# A minibinder against a DUF3224 domain-containing protein

The target is a bacterial DUF3224 domain-containing protein.

Target sequence: MAGSPALIAAAGSGIIGGASSILKANTMPFHAAGTFEVNLVPQTLANADAGPLMGRLSINKTFSGDLQATSKGEMLSAGTVVKGSAGYVAMECVTGTLHGKSGSFVLQHSGTMNRGEPQLTVHVVPDSGTGELAGLSGTLGIRIADGKHFYTMDYEISPR

Starting binder: LDEFINGLTAEEKRQLILDYARSLGITSPEDLEAFHEGYDLSSEENRRLLHTKYVGGIFKDIA

Computed backbone of the complex, before any changes:
Amino acid sequence: MAGSPALIAAAGSGIIGGASSILKANTMPFHAAGTFEVNLVPQTLANADAGPLMGRLSINKTFSGDLQATSKGEMLSAGTVVKGSAGYVAMECVTGTLHGKSGSFVLQHSGTMNRGEPQLTVHVVPDSGTGELAGLSGTLGIRIADGKHFYTMDYEISPR
Amino acid sequence: LDEFINGLTAEEKRQLILDYARSLGITSPEDLEAFHEGYDLSSEENRRLLHTKYVGGIFKDIA
Repeated sequence: MAGSPALIAAAGSGIIGGASSILKANTMPFHAAGTFEVNLVPQTLANADAGPLMGRLSINKTFSGDLQATSKGEMLSAGTVVKGSAGYVAMECVTGTLHGKSGSFVLQHSGTMNRGEPQLTVHVVPDSGTGELAGLSGTLGIRIADGKHFYTMDYEISPR
Repeated sequence: LDEFINGLTAEEKRQLILDYARSLGITSPEDLEAFHEGYDLSSEENRRLLHTKYVGGIFKDIA
């Protein structure tokens, strides 16, 4: 039985005041959890003069737990002159198993830090699932605790 | 960019450069020291890469 159907609380992906298990539960039937390691490496931009505070980083992750996978991706970032304010977008291709189902999928990130307040969304790109993960949709939440990166993933696999 | 770099202490610059080196897979103390010694902050590209490392560090905790 890969992944129990679950009424998933919309547990926060970042530290946003108020986002918590008190929100209405997510309608996705499956819930995955685990940890990951991440390495972000600065890269040059194709348009190096786009702005002095813009950047690009490669992403490499290793996921453990219900998702047993690696990923490779790219992040575009923008810093600002205001301490604690910045933004990023990213795409990463995840390859491995999710609750024992093999394949790959793409995660799309959009994140901001607004004077120290984070906001993050991470979604499966529509129709990016392959193999046994064809038809995957869902969202990923991220939380840091005790120096560890934790994820939760609320997902569904629907034949298209 | 120059305001960011000039606002860092020497120790903050050192740690950021070493973090960048570690993200490139450099782990030995000798190679880390060589990377730090060779990091030329008069280069605009090097200053941009260091700022990029800083911003990536902000988001590593939530990305």

Every structure and outcome here is a prediction, with no affinity measurement behind it.

## The binder's fourth helix across the target's strands

The first candidate, Y20H + V55A, is predicted to be damaging. In the binder's second helix, H20 meets target P42 as the tyrosine did. In the fourth, V55 rested on target S77, whereas alanine only grazes S77 and G79. Lost packing may be responsible, though the swaps cannot be separated. The starting design remains the template, the best design so far.

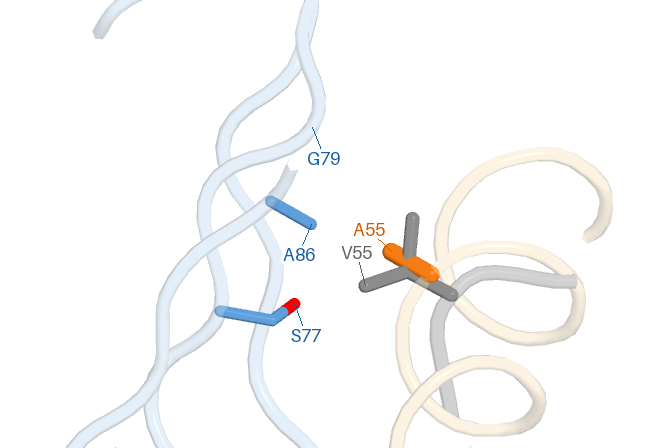
V55A near target S77, G79 and A86, with the old side chain gray, the new one orange and target residues blue. In every panel, a dashed line is a polar contact in that particular model; the text counts only contacts that most of the models share.

With I58M + I62M, the modelled interaction gets stronger. Binder I58 lay against target M113, and methionine also reaches G84 and A86. Binder I62 made only glancing contacts, while M62 settles against target P118 and L120. Long, flexible side chains plausibly fit this largely nonpolar surface better than branched ones. This candidate becomes the template.

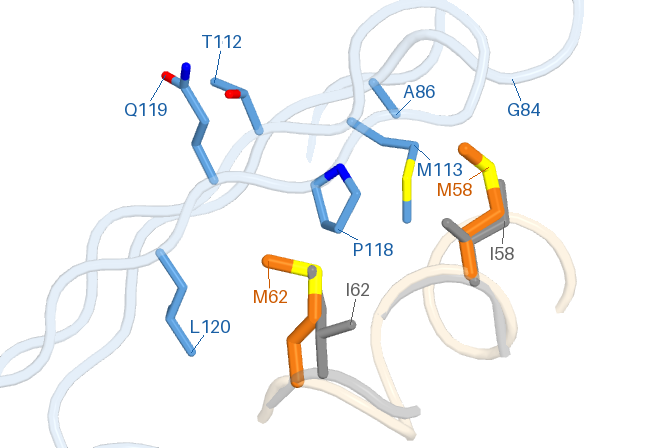
I58M and I62M among target G84, A86, M113, P118 and L120.

L49V + F59M is predicted to be tolerated, with no real gain, so the template stays. Binder V49 keeps target P42 but lets go of Q43. M59 retains the phenylalanine's contacts with target A86, G87 and Y88 and trades T112 and M113 for M75, suggesting that an aromatic ring is not essential here.

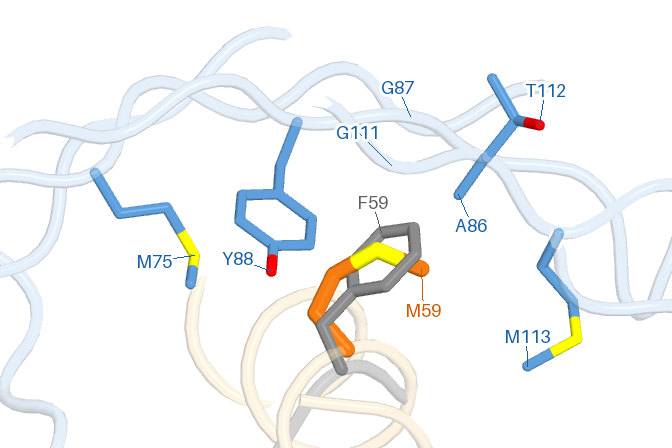
F59M beside target M75, A86, Y88 and M113.

## The strand edge around target P42

R48Y + L49A is computed to be neutral and is not kept. Binder R48 hydrogen-bonded to the backbone of target loop residues G51 and P52. Tyrosine bonds instead to the backbone of Q43 and R56 and lies against target L45 and G55. Binder A49 loses Q43 and hardly reaches P42, so the new contacts may offset the lost ones.

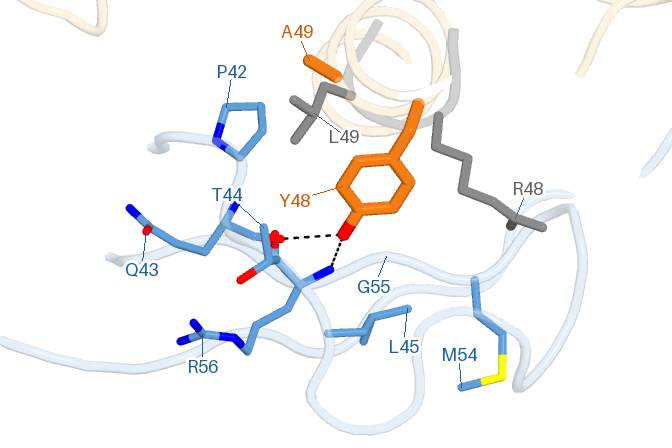
R48Y and L49A near target P42, Q43, L45, G55 and R56.

The modelled interaction is about unchanged by L24F + K60E, and the template stands. Binder F24 covers target V41 as leucine did. E60 loses target V38 but keeps L40 and the backbone hydrogen bond to H149. That bond needs no particular side chain, which may be why the charge reversal is accepted.

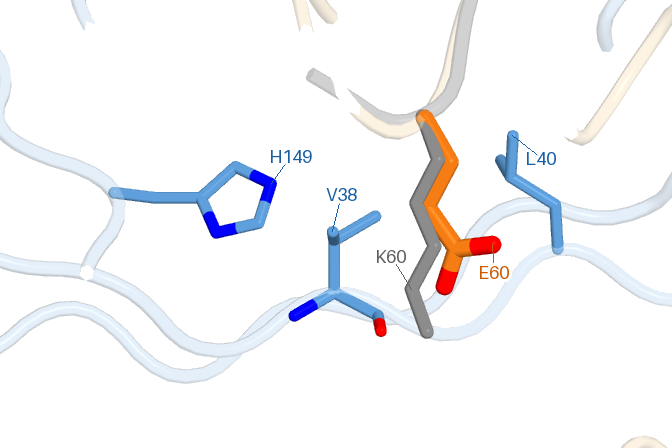
K60E beside target V38, L40 and H149.

The candidate L24H + R48Y is expected to be a weaker binder and is dropped. Binder H24 still touches target V41, and Y48 again exchanges the loop bonds for bonds to Q43 and R56, while binder L49 loses Q43. Since R48Y was tolerated alongside L49A, the cost may come from polar histidine against valine, or from tyrosine beside the retained leucine.

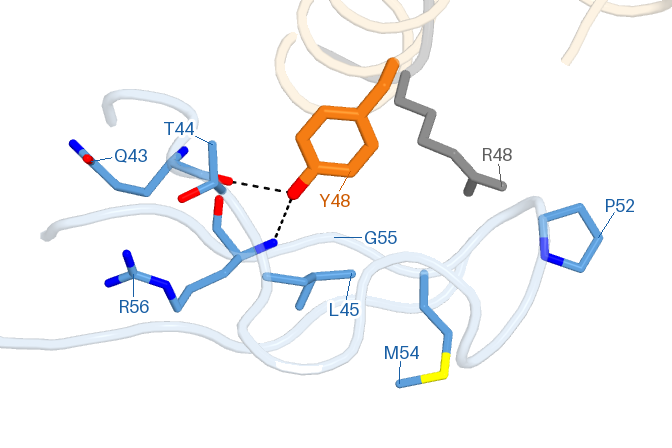
R48Y among target Q43, L45, P52, G55 and R56.

## The nonpolar patch around target Y88

L49Y + F59E is predicted to be severely damaging and is discarded. Binder Y49 has no lasting hold on the target, where leucine met P42 and Q43. E59 leaves the phenylalanine's site at target A86 and Y88 for L57, M75 and S77, hydrogen-bonding to the serine. The whole binder shifts, forming a salt bridge from its E12 to target K83 but losing its bond to N39. The cost of burying a charge is a likely contributor.

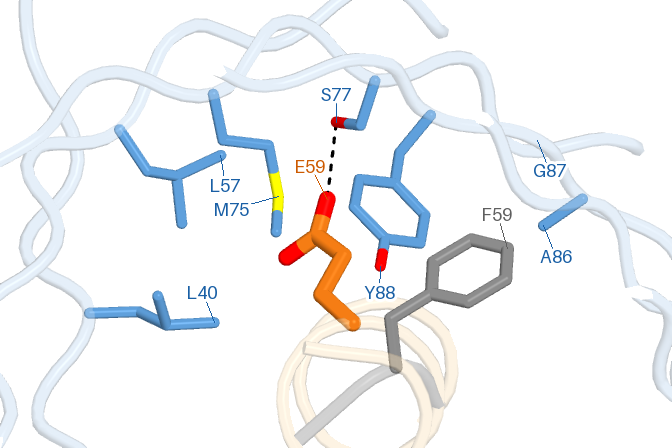
F59E near target L57, M75, S77 and Y88.

F59L + A63V is computed to be favorable and becomes the template. Binder L59 keeps target A86 and Y88 and picks up M75, with a smaller footprint than the ring. At the binder's C-terminus, valine preserves alanine's contact with Y88 and backbone bond to target K61, and adds target L40, I59 and M75. Binder M62 also gains a backbone bond to Y88. Together the swaps seem to seat the helix end more snugly.

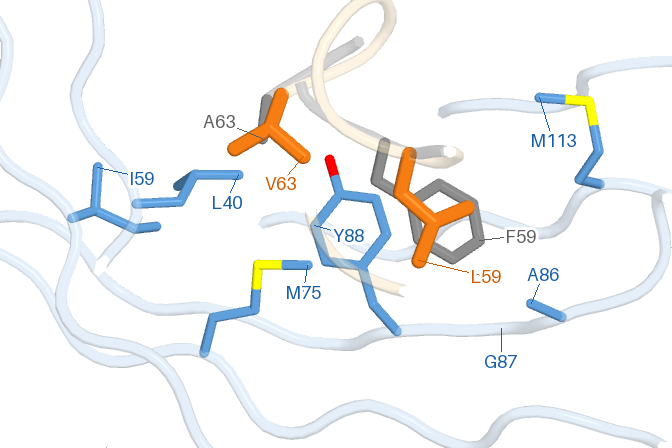
F59L and A63V among target L40, I59, M75, A86 and Y88.

## Target N39 and the loop around P52

S23Y + K53F is inferior by the score and is set aside. Binder S23 used its backbone to bond to target N39, whereas tyrosine bonds to N39 and the L40 backbone and leans on L40. Binder F53 only brushes target P42, which lysine lay against, and binder L24 loses V41. The bulky rings may disturb the fit along this strand.

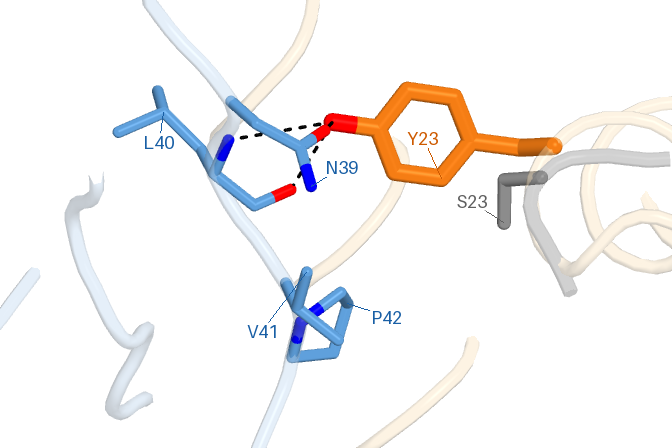
S23Y beside target N39, L40 and V41, with the old binder laid onto the new pose.

With L1Y + L59I, the modelled interaction gets weaker, so the template is unchanged. At the binder's N-terminus, leucine scarcely reached the target, while tyrosine hydrogen-bonds to its backbone from G51 through M54. However, binder I59 loses target A86, and binder M62 loses its bond to Y88. Branching next to the backbone may suit position 59 poorly, and the added bonds do not rescue the pair.

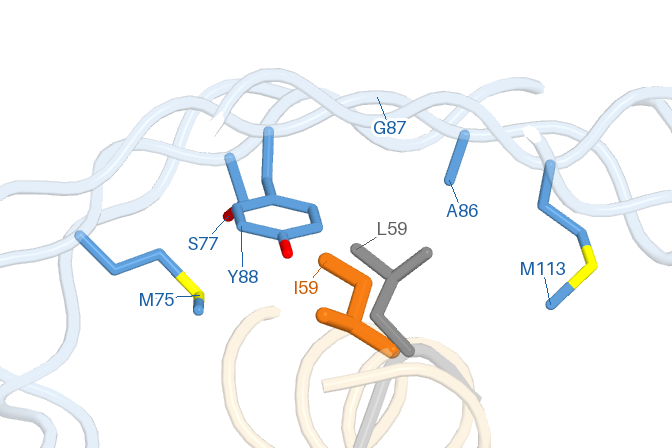
L59I near target M75, A86 and Y88.

R48W + K60H is computed to be unfavorable and is not adopted. In this template, binder R48 bonds to the backbone of target A48, G51 and M54. Tryptophan, with fewer hydrogen-bond donors, keeps only the M54 bond and rests on target L45. Binder H60 keeps its H149 bond and adds one to target V38, but leaves L40. Binder L59 also loses M75 and A86, hinting that the helix end has loosened.

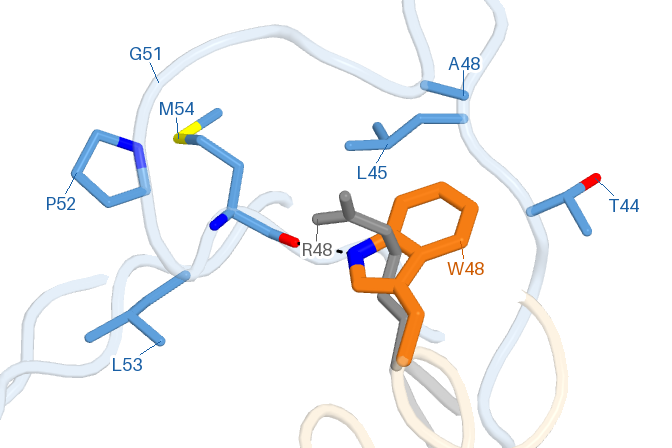
R48W beside target L45, A48, G51, P52 and M54.

## The rim from target N39 to T44

L24M + L49M is predicted to be tolerated but does not displace the template. Binder M24 has a fainter contact with target V41 than leucine had. M49 keeps target P42 and Q43 and extends to T44, which binder E45 releases, so coverage of the strand changes little.

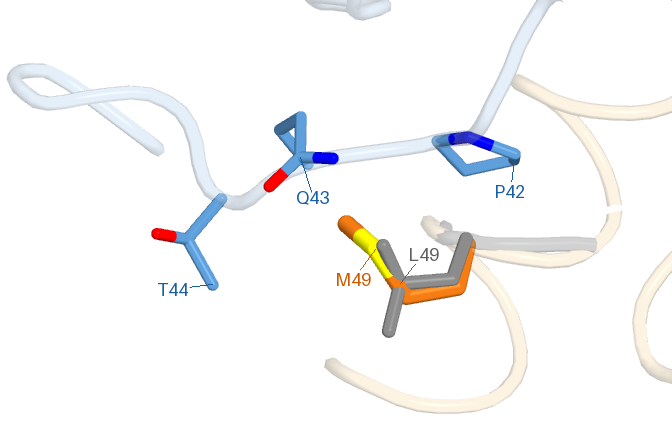
L49M along target P42, Q43 and T44.

S23E + D61S gives a candidate that is expected to bind more weakly, and it is left behind. Binder E23 preserves the backbone bond to target N39, but the short S61 only skims target I144, which aspartate lay against. Binder L59 again loses M75 and A86, and M62 its bond to Y88, so the trouble may lie at the helix end.

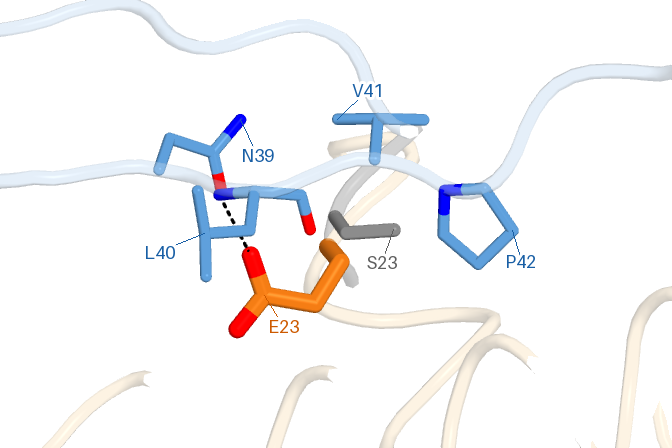
S23E near target N39, L40 and V41.

L24S + L49I is level with the template by the score and is not carried forward. Binder I49 reproduces leucine's contacts with target P42 and Q43. S24 nearly gives up target V41, suggesting that this contact contributes little.

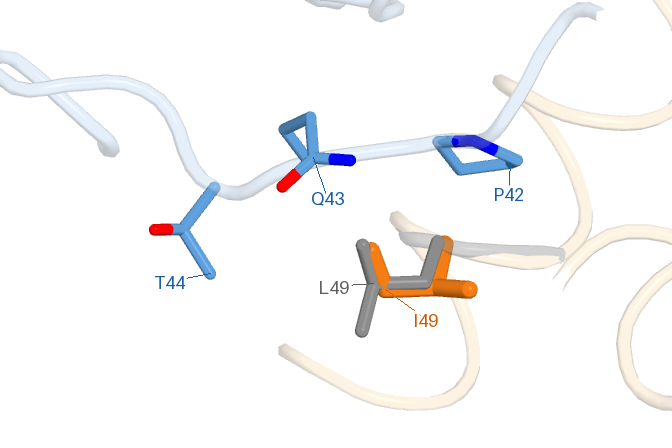
L49I along target P42, Q43 and T44.

S23K + E45D is predicted to be damaging, and the template holds. Binder K23 still bonds to target N39, though no longer through its backbone. D45, a carbon shorter than glutamate, falls away from target T44, and binder L24 and V55 lose their contacts with V41 and G79. Either swap could be responsible.

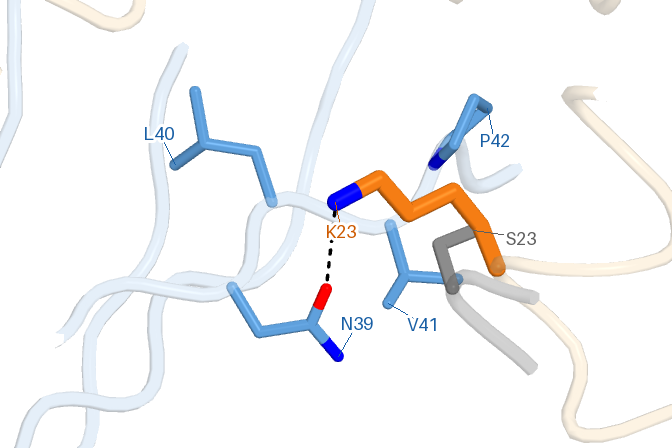
S23K beside target N39, L40 and V41.

## Along the binder's fourth helix

K53T + G57I is predicted to be advantageous and becomes the template. Binder T53 has less contact with target P42 than lysine had, and neither glycine nor isoleucine at binder position 57 engages the target steadily. Binder L59 gains target M113 while V55 loses G79. These contacts do not explain the gain, though replacing flexible glycine may steady the helix.

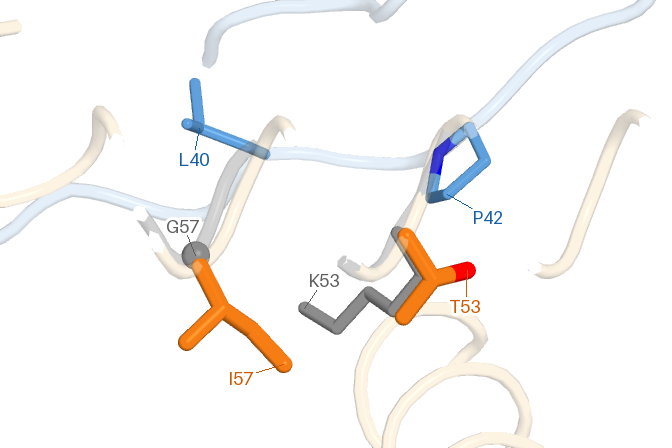
K53T and G57I near target L40 and P42.

With E45I + L59K, the modelled interaction gets far weaker, and the candidate is rejected. Binder I45 keeps only a trace of glutamate's contact with target T44. K59 bonds to the target A86 backbone and stays against Y88, but gives up M75 and M113. Nearby, binder D61 loses target I144, M62 its Y88 bond, and V63 target I59. As with glutamate, a charge at position 59 probably disrupts the nonpolar cluster.

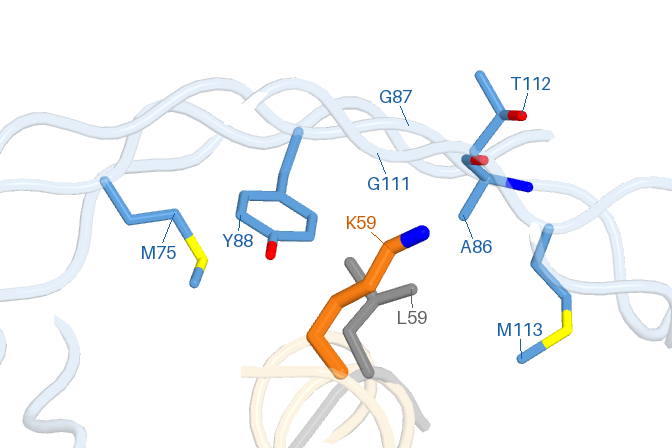
L59K among target M75, A86, Y88 and M113.

## What the target asks of a binder

The best design carries I58M + I62M, F59L + A63V and K53T + G57I, and is expected to be a much stronger binder than the starting design.

Final binder: LDEFINGLTAEEKRQLILDYARSLGITSPEDLEAFHEGYDLSSEENRRLLHTTYVGIMLKDMV

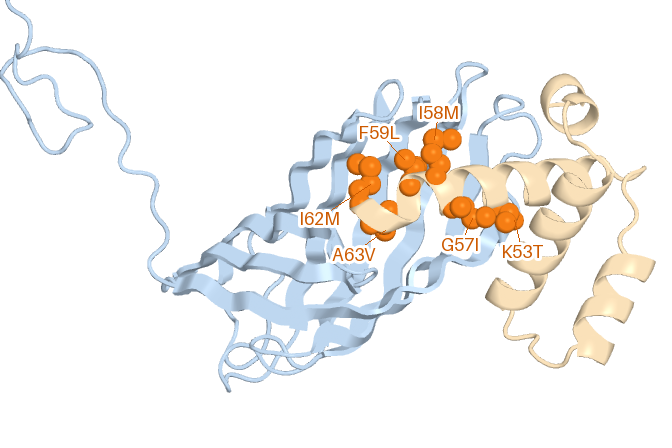
The whole final complex, with the target pale blue, the binder pale orange and side chains that differ from the start as orange spheres.

The predictions favor a nonpolar end to the binder's fourth helix, although every swap was tested in a pair and individual credit is uncertain. They favor methionine at 58 and 62, reaching target A86, P118 and L120, with leucine at 59 and valine at 63 against target M75 and Y88. Backbone hydrogen bonds from binder positions 60, 62 and 63 anchor this end, and threonine at 53 with isoleucine at 57 is favored just behind it.

Along the rim, the preferred design keeps binder S23 bonded to target N39, R48 bonded to the G51–P52 backbone, and Y20 and T52 against P42. Binder position 49 accepts aliphatic side chains of several sizes, and 24 accepts phenylalanine, methionine or serine. The predictions argue most strongly against a charge at binder position 59, and more tentatively against isoleucine there, tyrosine at 49, larger residues at 23, and shorter ones at 45, 55 or 61.